Reading an Antibody Interface, One Variant at a Time

The target is a putative tellurium resistance protein from Gordonia, possibly a single domain of it. The binder is an antibody Fv, one heavy and one light variable domain. Every structure and every outcome described here comes from computation, not from a laboratory measurement, so whether any of these designs really binds is unknown.

Target sequence: MRPGSGTLTDVTVRTFWDSRGSNNDADLDLSAFLLNDAGVVASDSDFVFFNNPVSTNGAVKHSGGAGGIVEETVTITLSHLPSAVTAVAVVATVYNGLGTFADLCDAVFAIEDAQLGPIVNFEINEQRPAASALVYGRIVRDGDRWILDADGTVASDLLAVAKSFGVNV

Starting design, heavy then light chain: VH: QVQLQESGPGLVAPSQSLSITCTVSGFSLTPLMMNWVRQPPGKGLEWLGMIWILGYPFYNSALKSRLSISKDNSKSQVFLKMNSLHTDDTARYYCARMDTGSSDYWGQGTTVTVSS VL: DIVLTQSPASLSASVGETVTITCRASGNLILFLAWYQQKQGKSPQLLVYYFIRLMDGVPSRFSGSGSGTQYSLKINSLQPDDFGSYYCQHTYKIDTFGGGTKLEIK

Co-folded model of the target and the binder:
């Protein structure tokens, strides 16, 4: 056993924001995309979000959006992913037509792992105030392990993100 | 075989409450959201609300004060309650299963008539 | 809450014609719009989800399109079985239906 050698195993992605200073219509939403080797979803069910909250095999679960909460979560049990799934993209968006992450107060995007502890704490309204959608990164297979490839990319909205991951829209 | 069956009171007096039970079979209720929708005679569809996978309800804002939606996963049942009925609440009431964000299976509906 | 305005409210057409039903939204739907068909005396049936994706078993003469606040359902080469009512629905968190379009045989 090697000290310091690690893999992601059970990842929790969270967003939260302070609703007191935010516009009442602004929501910080999470979604996840289960990607194959081509970097696309195999089916529409691999696009996980509030209204499709559990992936087909149950490995990815959206657990936020319960009335008036200022927090959303996506949990990923990496060992339960089918072998055809080689990456999970994690995405934050502002919903309901209010423009950008600047419309949120104290908005945080965080990632933690059951083994490795806290990995990411990102103030999205400060770091990307002009964006409306952020692909924060991908959790990717690296041999027998999973690592975070956090090379954030902005997009115009969730539709643009879904198209880029092969949702046939 | 996916099946949804609504069971309700039929006839209810104004100012009283209605309760409708949706019993499902052929799938597990636990990982799925369920919609409630009504249709007055000769009119369009009206979304009433839904129940999310953890049992938290969401409601049509115009009706929110009179609605209660809940479920019992172990009984494969979803419940709709509406208080303070008016004659305008006369409608066919449907439950529907949500999959991939949309209502892919619907019950046959049950008619509730609100009349003296 | 999102308001959906369908047009036309009713439409008469002959078998073999092409018809288009529109749904205009009070806000950007992103991709979260569905289309339903309801035949007389029957429950609604889902035709289209994510504004453009056909349900399995729906004939390819049906097609959805749109973006932002403007969406359409097109029916090519209308068949006798296509007559009935059509509804759009916003399908994200708080849902709403359009007012419906009744498609009648001419």
């Amino acid at each position: 056993m090697r000290p310091g050698s690690g893999t992601l195993t059970d990842v929790t992605v969270r967003t939260f924001w302070d609703s007191r200073g935010s516009n009442n219509d602004a929501d910080l939403d999470l979604s996840a995309f289960l990607l194959n080797d081509a970097g696309v979803v195999a089916s529409d069910s691999d696009f996980v979000f509030f209204n499709n909250p559990v992936s087909t095999n149950g490995a990815v679960k959206h657990s936020g959006g319960a009335g008036g909460i200022v927090e959303e979560t996506v949990t990923i049990t990496l060992s339960h992913l089918p072998s055809a799934v080689t990456a999970v993209a994690v995405v934050a968006t502002v919903y309901n037509g209010l423009g950008t992450f600047a419309d949120l107060c104290d908005a945080v995007f965080a990632i933690e792992d059951a083994q490795l502890g806290p990995i990411v704490n990102f103030e999205i309204n400060e770091q990307r105030p002009a964006a409306s959608a952020l692909v924060y990164g991908r959790i990717v297979r690296d041999g027998d392990r999973w690592i975070l490839d956090a090379d954030g990319t902005v997009a115009s909205d969730l539709l643009a993100v879904a198209k880029s991951f092969g949702v046939n829209v | 075989q996916v099946q949804l069956q609504e069971s309700g009171p039929g006839l209810v007096a104004p100012s009283q409450s209605l309760s409708i039970t949706c019993t499902v079979s052929g799938f597990s209720l636990t990982p799925l959201m369920m919609n409630w929708v009504r249709q007055p005679p000769g009119k369009g569809l009206e979304w009433l609300g839904m129940i999310w996978i953890l049992g938290y309800p969401f409601y049509n804002s115009a009706l929110k004060s009179r609605l209660s939606i809940s479920k019992d996963n172990s009984k494969s049942q979803v419940f709709l309650k509406m208080n303070s009925l008016h004659t305008d609440d006369t409608a066919r009431y449907y439950c529907a299963r949500m999959d991939t964000g949309s209502s892919d299976y619907w019950g046959q509906g049950t008619t509730v008539t609100v009349s003296s | 809450d999102i308001v959906l305005t369908q047009s036309p409210a009713s439409l008469s057409a002959s078998v073999g014609e092409t018809v288009t039903i529109t749904c205009r939204a009070s806000g950007n739907l992103i991709l979260f719009l569905a289309w339903y068909q309801q035949k007389q005396g029957k429950s609604p049936q889902l035709l289209v989800y994510y504004f453009i994706r056909l349900m399995d078993g729906v004939p390819s003469r049906f097609s959805g399109s749109g973006s932002g606040t403007q969406y359409s359902l097109k029916i090519n080469s209308l068949q006798p079985d296509d007559f009935g009512s059509y509804y759009c629905q916003h399908t994200y968190k708080i849902d709403t239906f359009g007012g419906g379009t009744k498609l009648e045989i001419k």

Residues are numbered sequentially along each chain. In the starting model, both antibody chains close around a target loop running from Phe47 to Val54. Heavy Trp52, in CDR-H2, packs against target Phe50, Pro53, His62, Ser63 and Gly64, and its side chain hydrogen-bonds to the backbone of Phe50. Heavy Gly101 and light Thr91 each use their own backbone to hydrogen-bond with target Asn51. The light chain brings the charge: Lys93 forms salt bridges with target Asp27, Asp29 and Glu72, and Arg53 pairs with target Asp44. Between them, light Tyr92 hydrogen-bonds to Asp29 and packs on Phe49, Phe50 and Tyr95. Light Ile30 and Phe32 add greasy contacts with Tyr95 and Leu158.

Each variant below is built on the running best and compared with it.

1. Verdict on light Asp95Ser, an edit near the end of CDR-L3? Result: Beneficial, by prediction, and it is carried forward. Neither the old aspartate nor the new serine has a steady contact with the target. Light Ile30 gains packing on target Asp157, while heavy Gly101 loses its backbone bond to Asn51. These mixed shifts don't explain the gain.

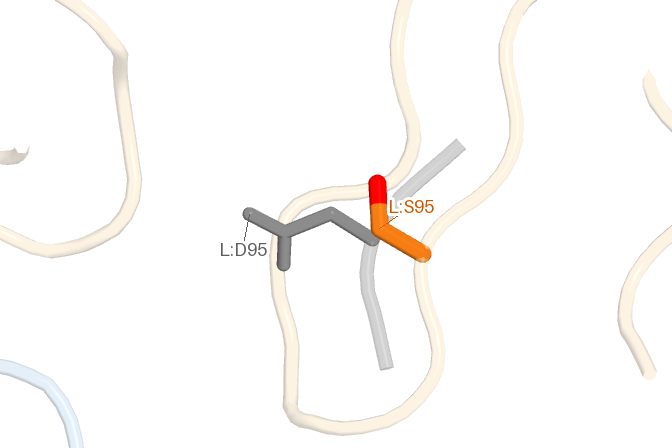
Light Asp95Ser in close-up, old side chain gray and new one orange (target residues would be blue, but none is close enough to be drawn). Each close-up shows one of several predicted models, with close polar atoms joined by dashes; the text follows the consensus of the predictions, so the two can differ.

2. True or false: heavy Trp52Phe with light Tyr92Asp would cost the binder some of its binding to the target? Result: True; a large loss is predicted, and the running best stays. The model can't place this variant with confidence, so its new contacts can't be read. Before the edits, Trp52 covers Phe50 and its neighbors, and Tyr92 hydrogen-bonds to target Asp29. An aspartate at 92 probably puts one negative charge near another, though the pair of edits can't be separated.

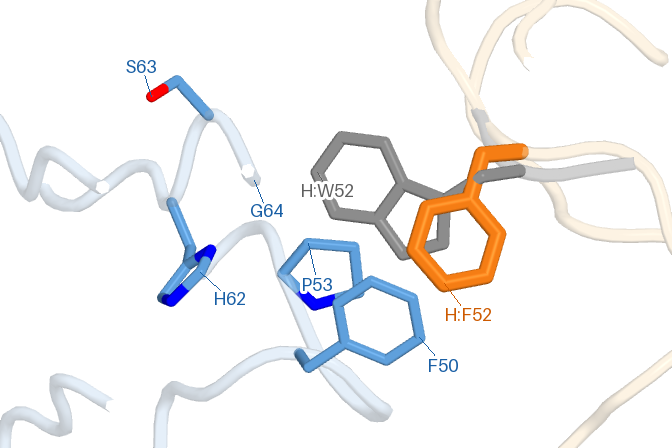
Heavy Trp52Phe, laid onto the earlier design's pose, with target Phe50, Pro53, His62, Ser63 and Gly64.

3. Suppose light Leu29Val and light Tyr92Thr were introduced together. What would happen to binding? Result: It would probably weaken, and by a lot; neither edit is kept. Leu29, in CDR-L1, only grazes target Tyr95, and valine loses even that. Thr92 still packs on Tyr95 but gives up the hydrogen bond to Asp29 and the packing on Phe49 and Phe50. Threonine is likely too small to replace an aromatic ring here.

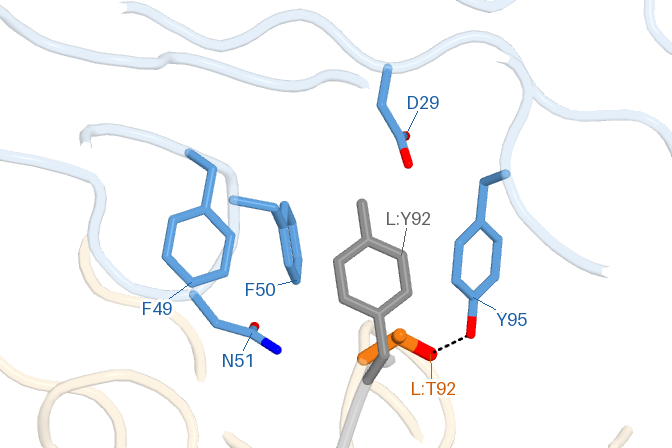
Light Tyr92Thr, with target Asp29, Phe49, Phe50, Asn51 and Tyr95.

4. Would you kindly tell me whether the light Thr91Pro and Tyr92Phe variant is a gain or a loss for binding, in your view? Result: Seemingly a loss, going by the prediction, so the running best is unchanged. Pro91 keeps the backbone hydrogen bond to target Asn51. Phe92 keeps the packing on Phe49, Phe50 and Tyr95, and adds Asn51, but its side chain can't hydrogen-bond to Asp29. That missing polar contact may matter, although Pro91 could also contribute.

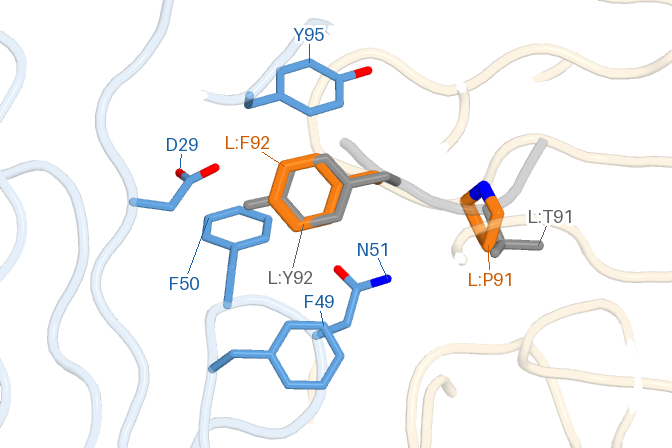
Light Tyr92Phe and Thr91Pro, with target Asp29, Phe49, Phe50, Asn51 and Tyr95.

5. How is binding affected by heavy Ile53Met plus light Phe51Val? Result: Negatively, with a large predicted loss; the running best stays. Heavy Met53, in CDR-H2, still packs on target Pro53 and adds Val54. Light Phe51, in CDR-L2, packs on Leu159, whereas valine has no steady contact. The smaller side chain probably leaves that spot uncovered, but the two edits aren't tested apart.

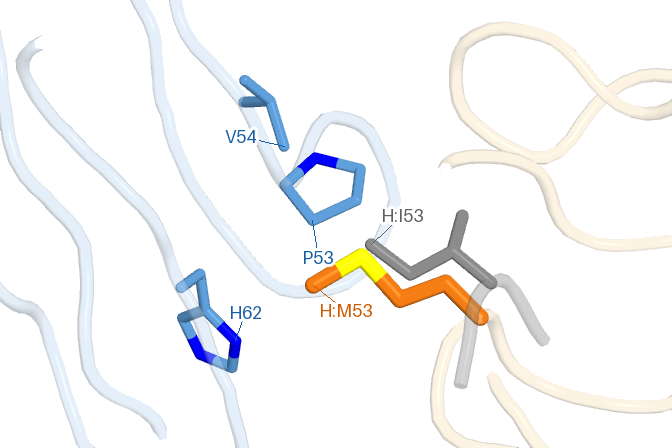
Heavy Ile53Met, with target Pro53, Val54 and His62.

6. Verdict on heavy Thr100Asn, light Ile30Leu and light Tyr92Asp together? Result: Detrimental, with a large predicted loss, and nothing is carried forward. Once more the model gives no trustworthy placement. In the running best, Thr100 only brushes target Asn51, Ile30 packs on Tyr95, Asp157, Leu158 and Leu159, and Tyr92 bonds to Asp29. The acidic replacement at 92 is a plausible contributor, but three edits changed at once.

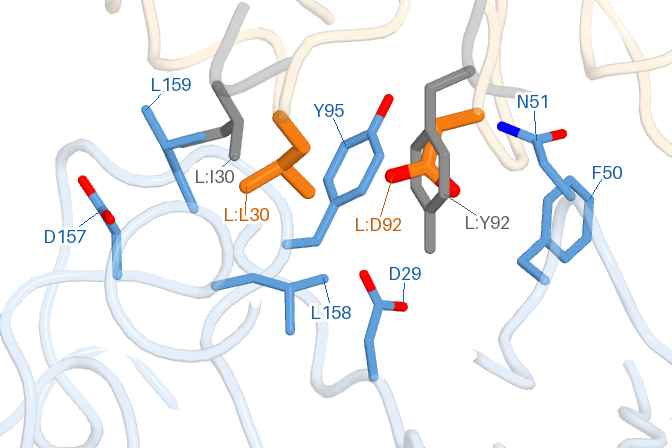
Light Tyr92Asp and Ile30Leu, with target Asp29, Phe50, Asn51, Tyr95, Asp157, Leu158 and Leu159.

7. True or false: heavy Gly101Lys with light Leu31Pro would cost the binder some of its binding? Result: True; much of it is predicted to be lost, and the running best holds. Gly101, in CDR-H3, lies lightly against target Asn51, while light Leu31, in CDR-L1, packs on Leu159. No reliable pose emerges with the edits in place. Lysine is far bulkier than glycine and may crowd this spot, but proline's share is unknown.

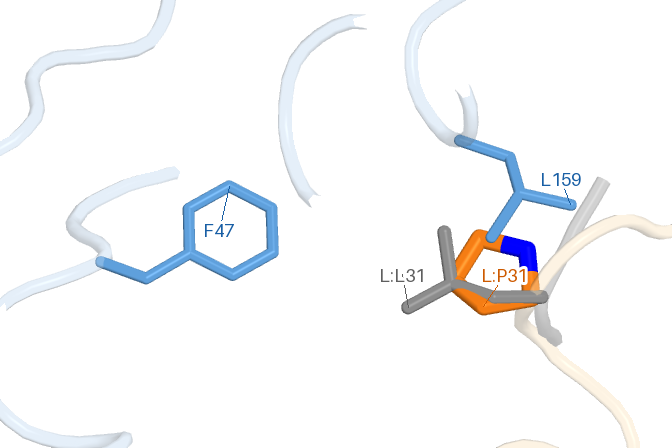
Light Leu31Pro, laid onto the earlier design's pose, with target Phe47 and Leu159.

8. Suppose heavy Phe58Asn, heavy Thr100Asn and light Arg53Ser were introduced. What would happen to binding? Result: It would probably weaken, so none is adopted. Phe58, in CDR-H2, packs on target Phe50; asparagine merely skims Gly65 and Ala66. Asn100 makes only light contact with Asp44, Asn51 and Asn52. Ser53, in CDR-L2, keeps a hydrogen bond to the backbone of Asn168 but loses the salt bridge to Asp44. Losing that charge pair likely hurts, without being the proven cause.

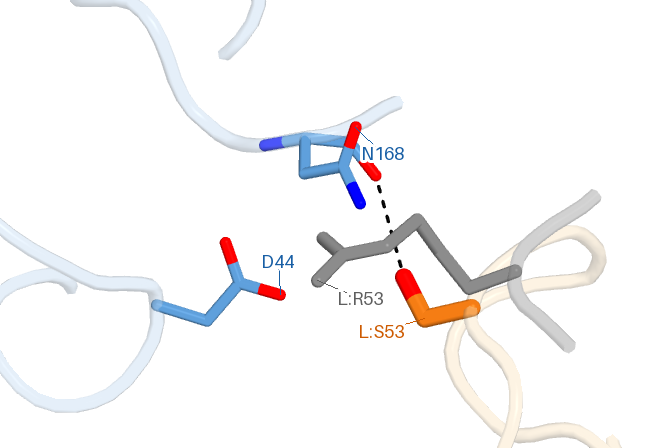
Light Arg53Ser, with target Asp44 and Asn168.

9. Would you kindly tell me whether the light Phe32Gly, Tyr50Lys and Thr91Ser variant is a gain or a loss, in your view? Result: Seemingly a loss, and a large one by prediction; the running best remains. Gly32 has no steady contact where Phe32 packed on target Phe49 and Tyr95. Lys50 wins a salt bridge with Asp44 but gives up packing on Phe49 and Val169. Ser91 keeps its backbone bond to Asn51. The lost aromatic surface probably outweighs the new charge pair.

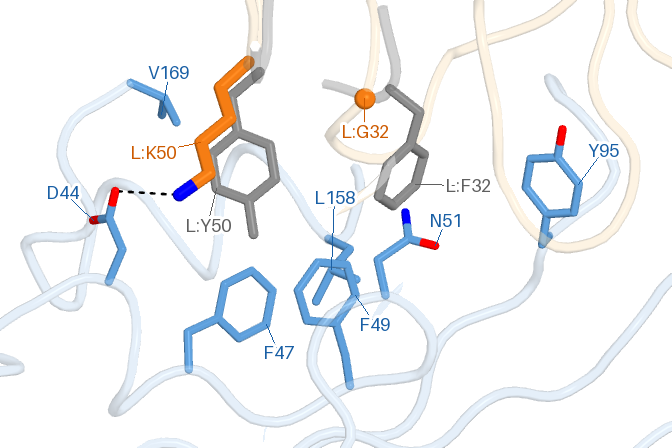
Light Tyr50Lys and Phe32Gly, with target Asp44, Phe47, Phe49, Asn51, Tyr95, Leu158 and Val169.

10. How is binding affected by light Arg53Ser plus light Thr91Asp? Result: Negatively, the model predicts, and the running best stays. Ser53 hydrogen-bonds to target Asp44 and Asn168, yet the salt bridge to Asp44 is gone. Asp91 retains the backbone bond to Asn51. A neutral serine probably can't match arginine's attraction to an acid, though Asp91 may share the blame.

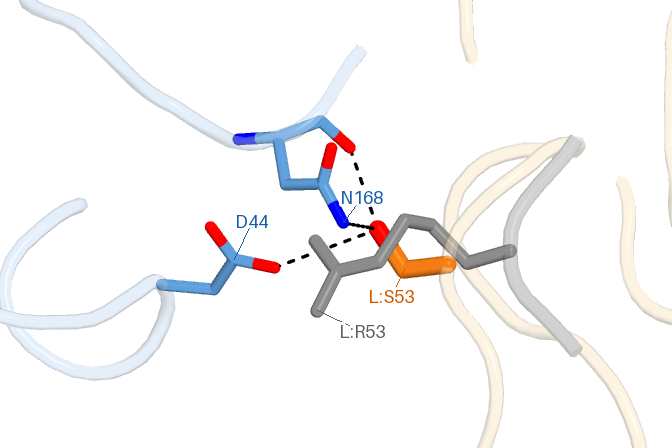
Light Arg53Ser, with target Asp44 and Asn168.

11. Verdict on heavy Met33Ala, light Phe32Leu and light Lys93Arg? Result: Detrimental, with a large predicted loss; no edit is kept. Arg93 preserves the salt bridges to target Asp27, Asp29 and Glu72 and the packing on Phe50. Ala33, in CDR-H1, loses Met33's packing on Asn51. Leu32 still reaches Phe49 but trades Tyr95 for Asn51. The smaller or non-aromatic replacements are likelier culprits than the arginine, but that is only an inference.

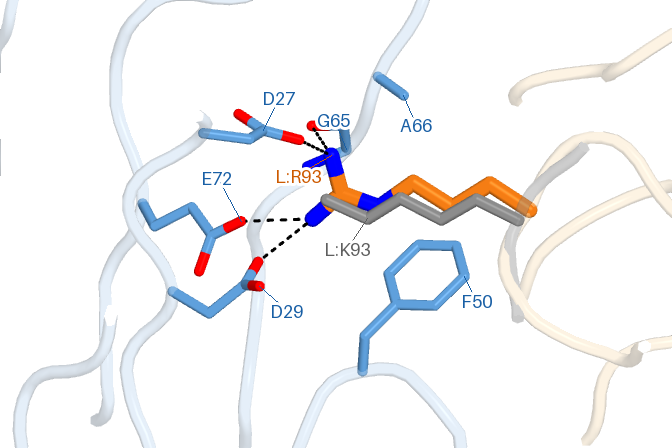
Light Lys93Arg, with target Asp27, Asp29, Phe50, Gly65, Ala66 and Glu72.

12. True or false: heavy Trp52Phe with heavy Leu54Asp would cost the binder some of its binding? Result: False; it is predicted to gain binding, and both CDR-H2 edits are carried forward. Phe52 keeps the packing on target Phe50, Pro53, Ser63 and Gly64 but loses tryptophan's hydrogen bond to the Phe50 backbone. Asp54 touches Ser63 more lightly than leucine did. Light Lys93 also loses its bridge to Asp29. The contacts alone don't account for the improvement.

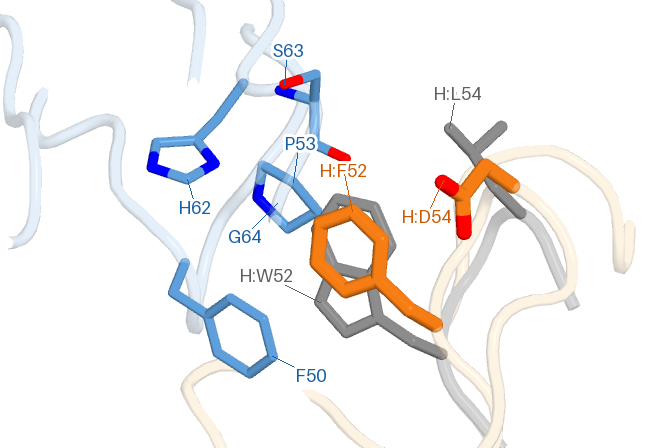
Heavy Trp52Phe and Leu54Asp, with target Phe50, Pro53, His62, Ser63 and Gly64.

13. Suppose heavy Pro31Asp, Met33Asn and Met98Ile were introduced. What would happen to binding? Result: It would likely improve, and all three join the running best. Asn33 hydrogen-bonds to target Asn51 and to the backbone of Phe50. Ile98, in CDR-H3, now packs on Asn51, where methionine had no steady contact. Asp31 still only skims Pro53 and Val54. Polar Asn33 probably suits polar Asn51, but the edits share the credit. Heavy Asp54 also gains a hydrogen bond to the Gly64 backbone.

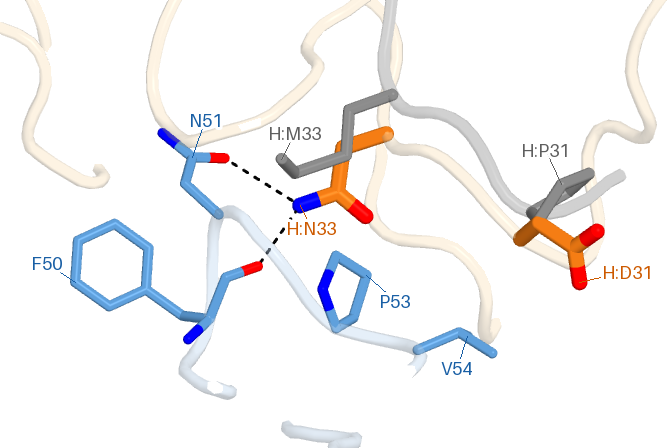
Heavy Met33Asn and Pro31Asp, with target Phe50, Asn51, Pro53 and Val54.

14. Would you kindly tell me whether the heavy Gly101Arg variant is a gain or a loss, in your view? Result: Seemingly a loss by prediction, and the running best keeps its glycine. This edit stands alone, so the change is its own. Gly101's backbone bond to target Asn51 disappears, as does Asn33's hydrogen bond to the same residue. Arg101 finds no steady contact in exchange. Its bulk probably disturbs a close approach.

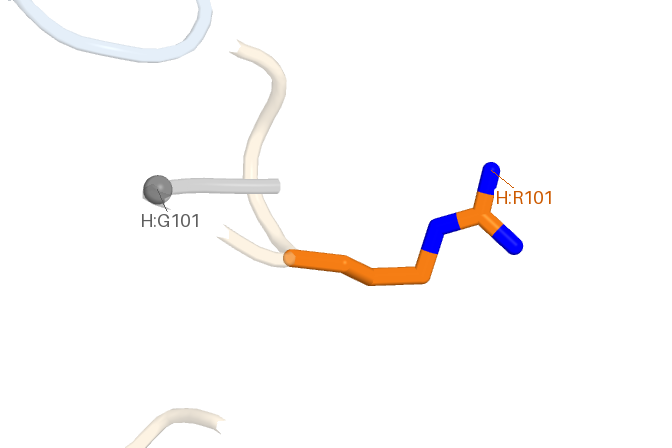
Heavy Gly101Arg, with the old binder laid onto the new pose; no target residue is close enough to be drawn.

15. How is binding affected by heavy Phe52Gln plus light Tyr92Asp? Result: Negatively, according to the prediction, so neither is adopted. Gln52 just grazes target Phe50, Gly64 and Gly65, whereas Phe52 packs on Gly64. Asp92 hydrogen-bonds to and packs on Tyr95, but loses Tyr92's hydrogen bonds to Asp27 and Asp29 and its packing on Phe50. Acid facing acid is again a likely problem, not an isolated one.

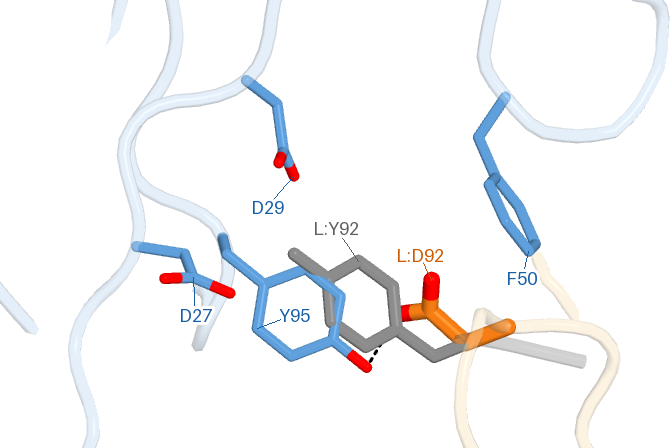
Light Tyr92Asp, with target Asp27, Asp29, Phe50 and Tyr95.

16. Verdict on heavy Tyr56Arg, light Arg53Ser and light Tyr92Asp? Result: Detrimental, by prediction; the running best stands. Arg56, in CDR-H2, only brushes target Phe50, Ser63, Gly64 and Glu72, while Tyr56 packs on Gly64 and Gly65. Ser53 replaces the Asp44 salt bridge with hydrogen bonds to Asp44 and Asn168. Asp92 holds Tyr95 and adds a backbone bond to Asn51, but loses Asp27 and Asp29. Weaker charge pairing is a reasonable partial explanation.

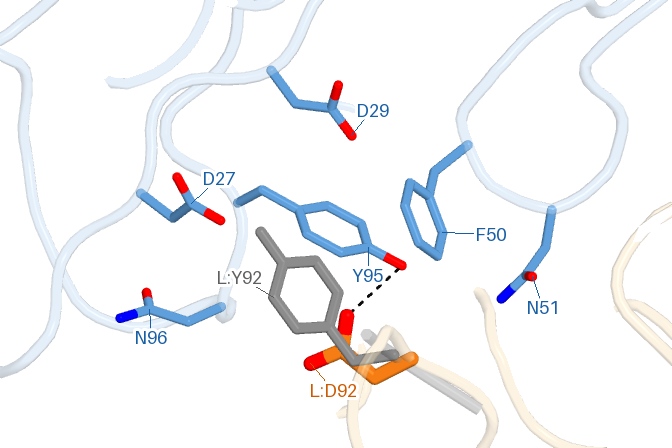
Light Tyr92Asp, with target Asp27, Asp29, Phe50, Asn51, Tyr95 and Asn96.

17. True or false: light Phe32Trp would cost the binder some of its binding? Result: False; binding is predicted to be retained, at about the same level, and the running best keeps phenylalanine. Trp32 packs on target Phe49, Phe50 and Tyr95 as before, and also reaches Phe47 and Leu158. Both side chains are aromatic, which probably explains the tolerance, yet the extra contacts bring no predicted gain.

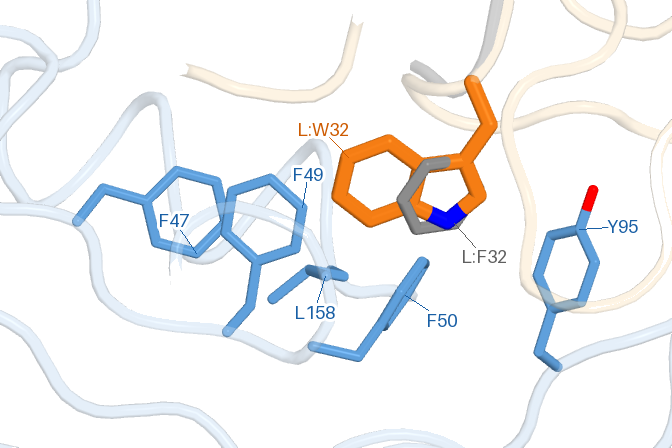
Light Phe32Trp, with target Phe47, Phe49, Phe50, Tyr95 and Leu158.

The overall best is therefore the variant 13 design, carrying heavy Pro31Asp, Met33Asn, Trp52Phe, Leu54Asp and Met98Ile with light Asp95Ser. It is predicted to bind far better than the starting design, with a confidently modelled interface.

Final design, heavy then light chain: VH: QVQLQESGPGLVAPSQSLSITCTVSGFSLTDLNMNWVRQPPGKGLEWLGMIFIDGYPFYNSALKSRLSISKDNSKSQVFLKMNSLHTDDTARYYCARIDTGSSDYWGQGTTVTVSS VL: DIVLTQSPASLSASVGETVTITCRASGNLILFLAWYQQKQGKSPQLLVYYFIRLMDGVPSRFSGSGSGTQYSLKINSLQPDDFGSYYCQHTYKISTFGGGTKLEIK

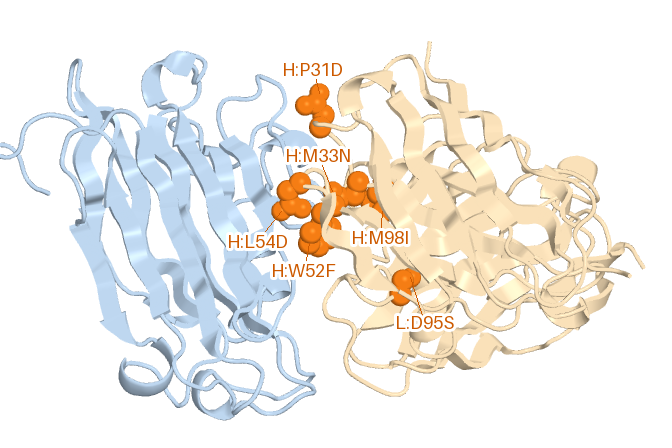
The whole final complex, target pale blue and binder pale orange, with side chains that differ from the start as orange spheres.

What does this target want from a binder? The predictions favor a light chain that matches its acids. Keep a positive charge at light 93, facing Asp27, Asp29 and Glu72, and arginine at light 53, facing Asp44; every serine variant at 53 fares worse, though always alongside other edits. At light 92, tyrosine serves best so far, combining an aromatic ring with hydrogen bonds to acids. Aspartate, threonine and phenylalanine all appear in losing variants, never alone.

Light 32 seems to want an aromatic side chain: tryptophan holds level, while glycine and leucine appear only in losing combinations. Around Asn51, the predictions favor glycine at heavy 101, with arginine the clearest single-edit warning, and asparagine at heavy 33. In CDR-H2, phenylalanine at 52 with aspartate at 54 does well as a pair, but neither has been tested alone. The lesson to carry away is to avoid acids beside the target's acids, bulk at heavy 101, and the trade of a well-packed ring for a small side chain.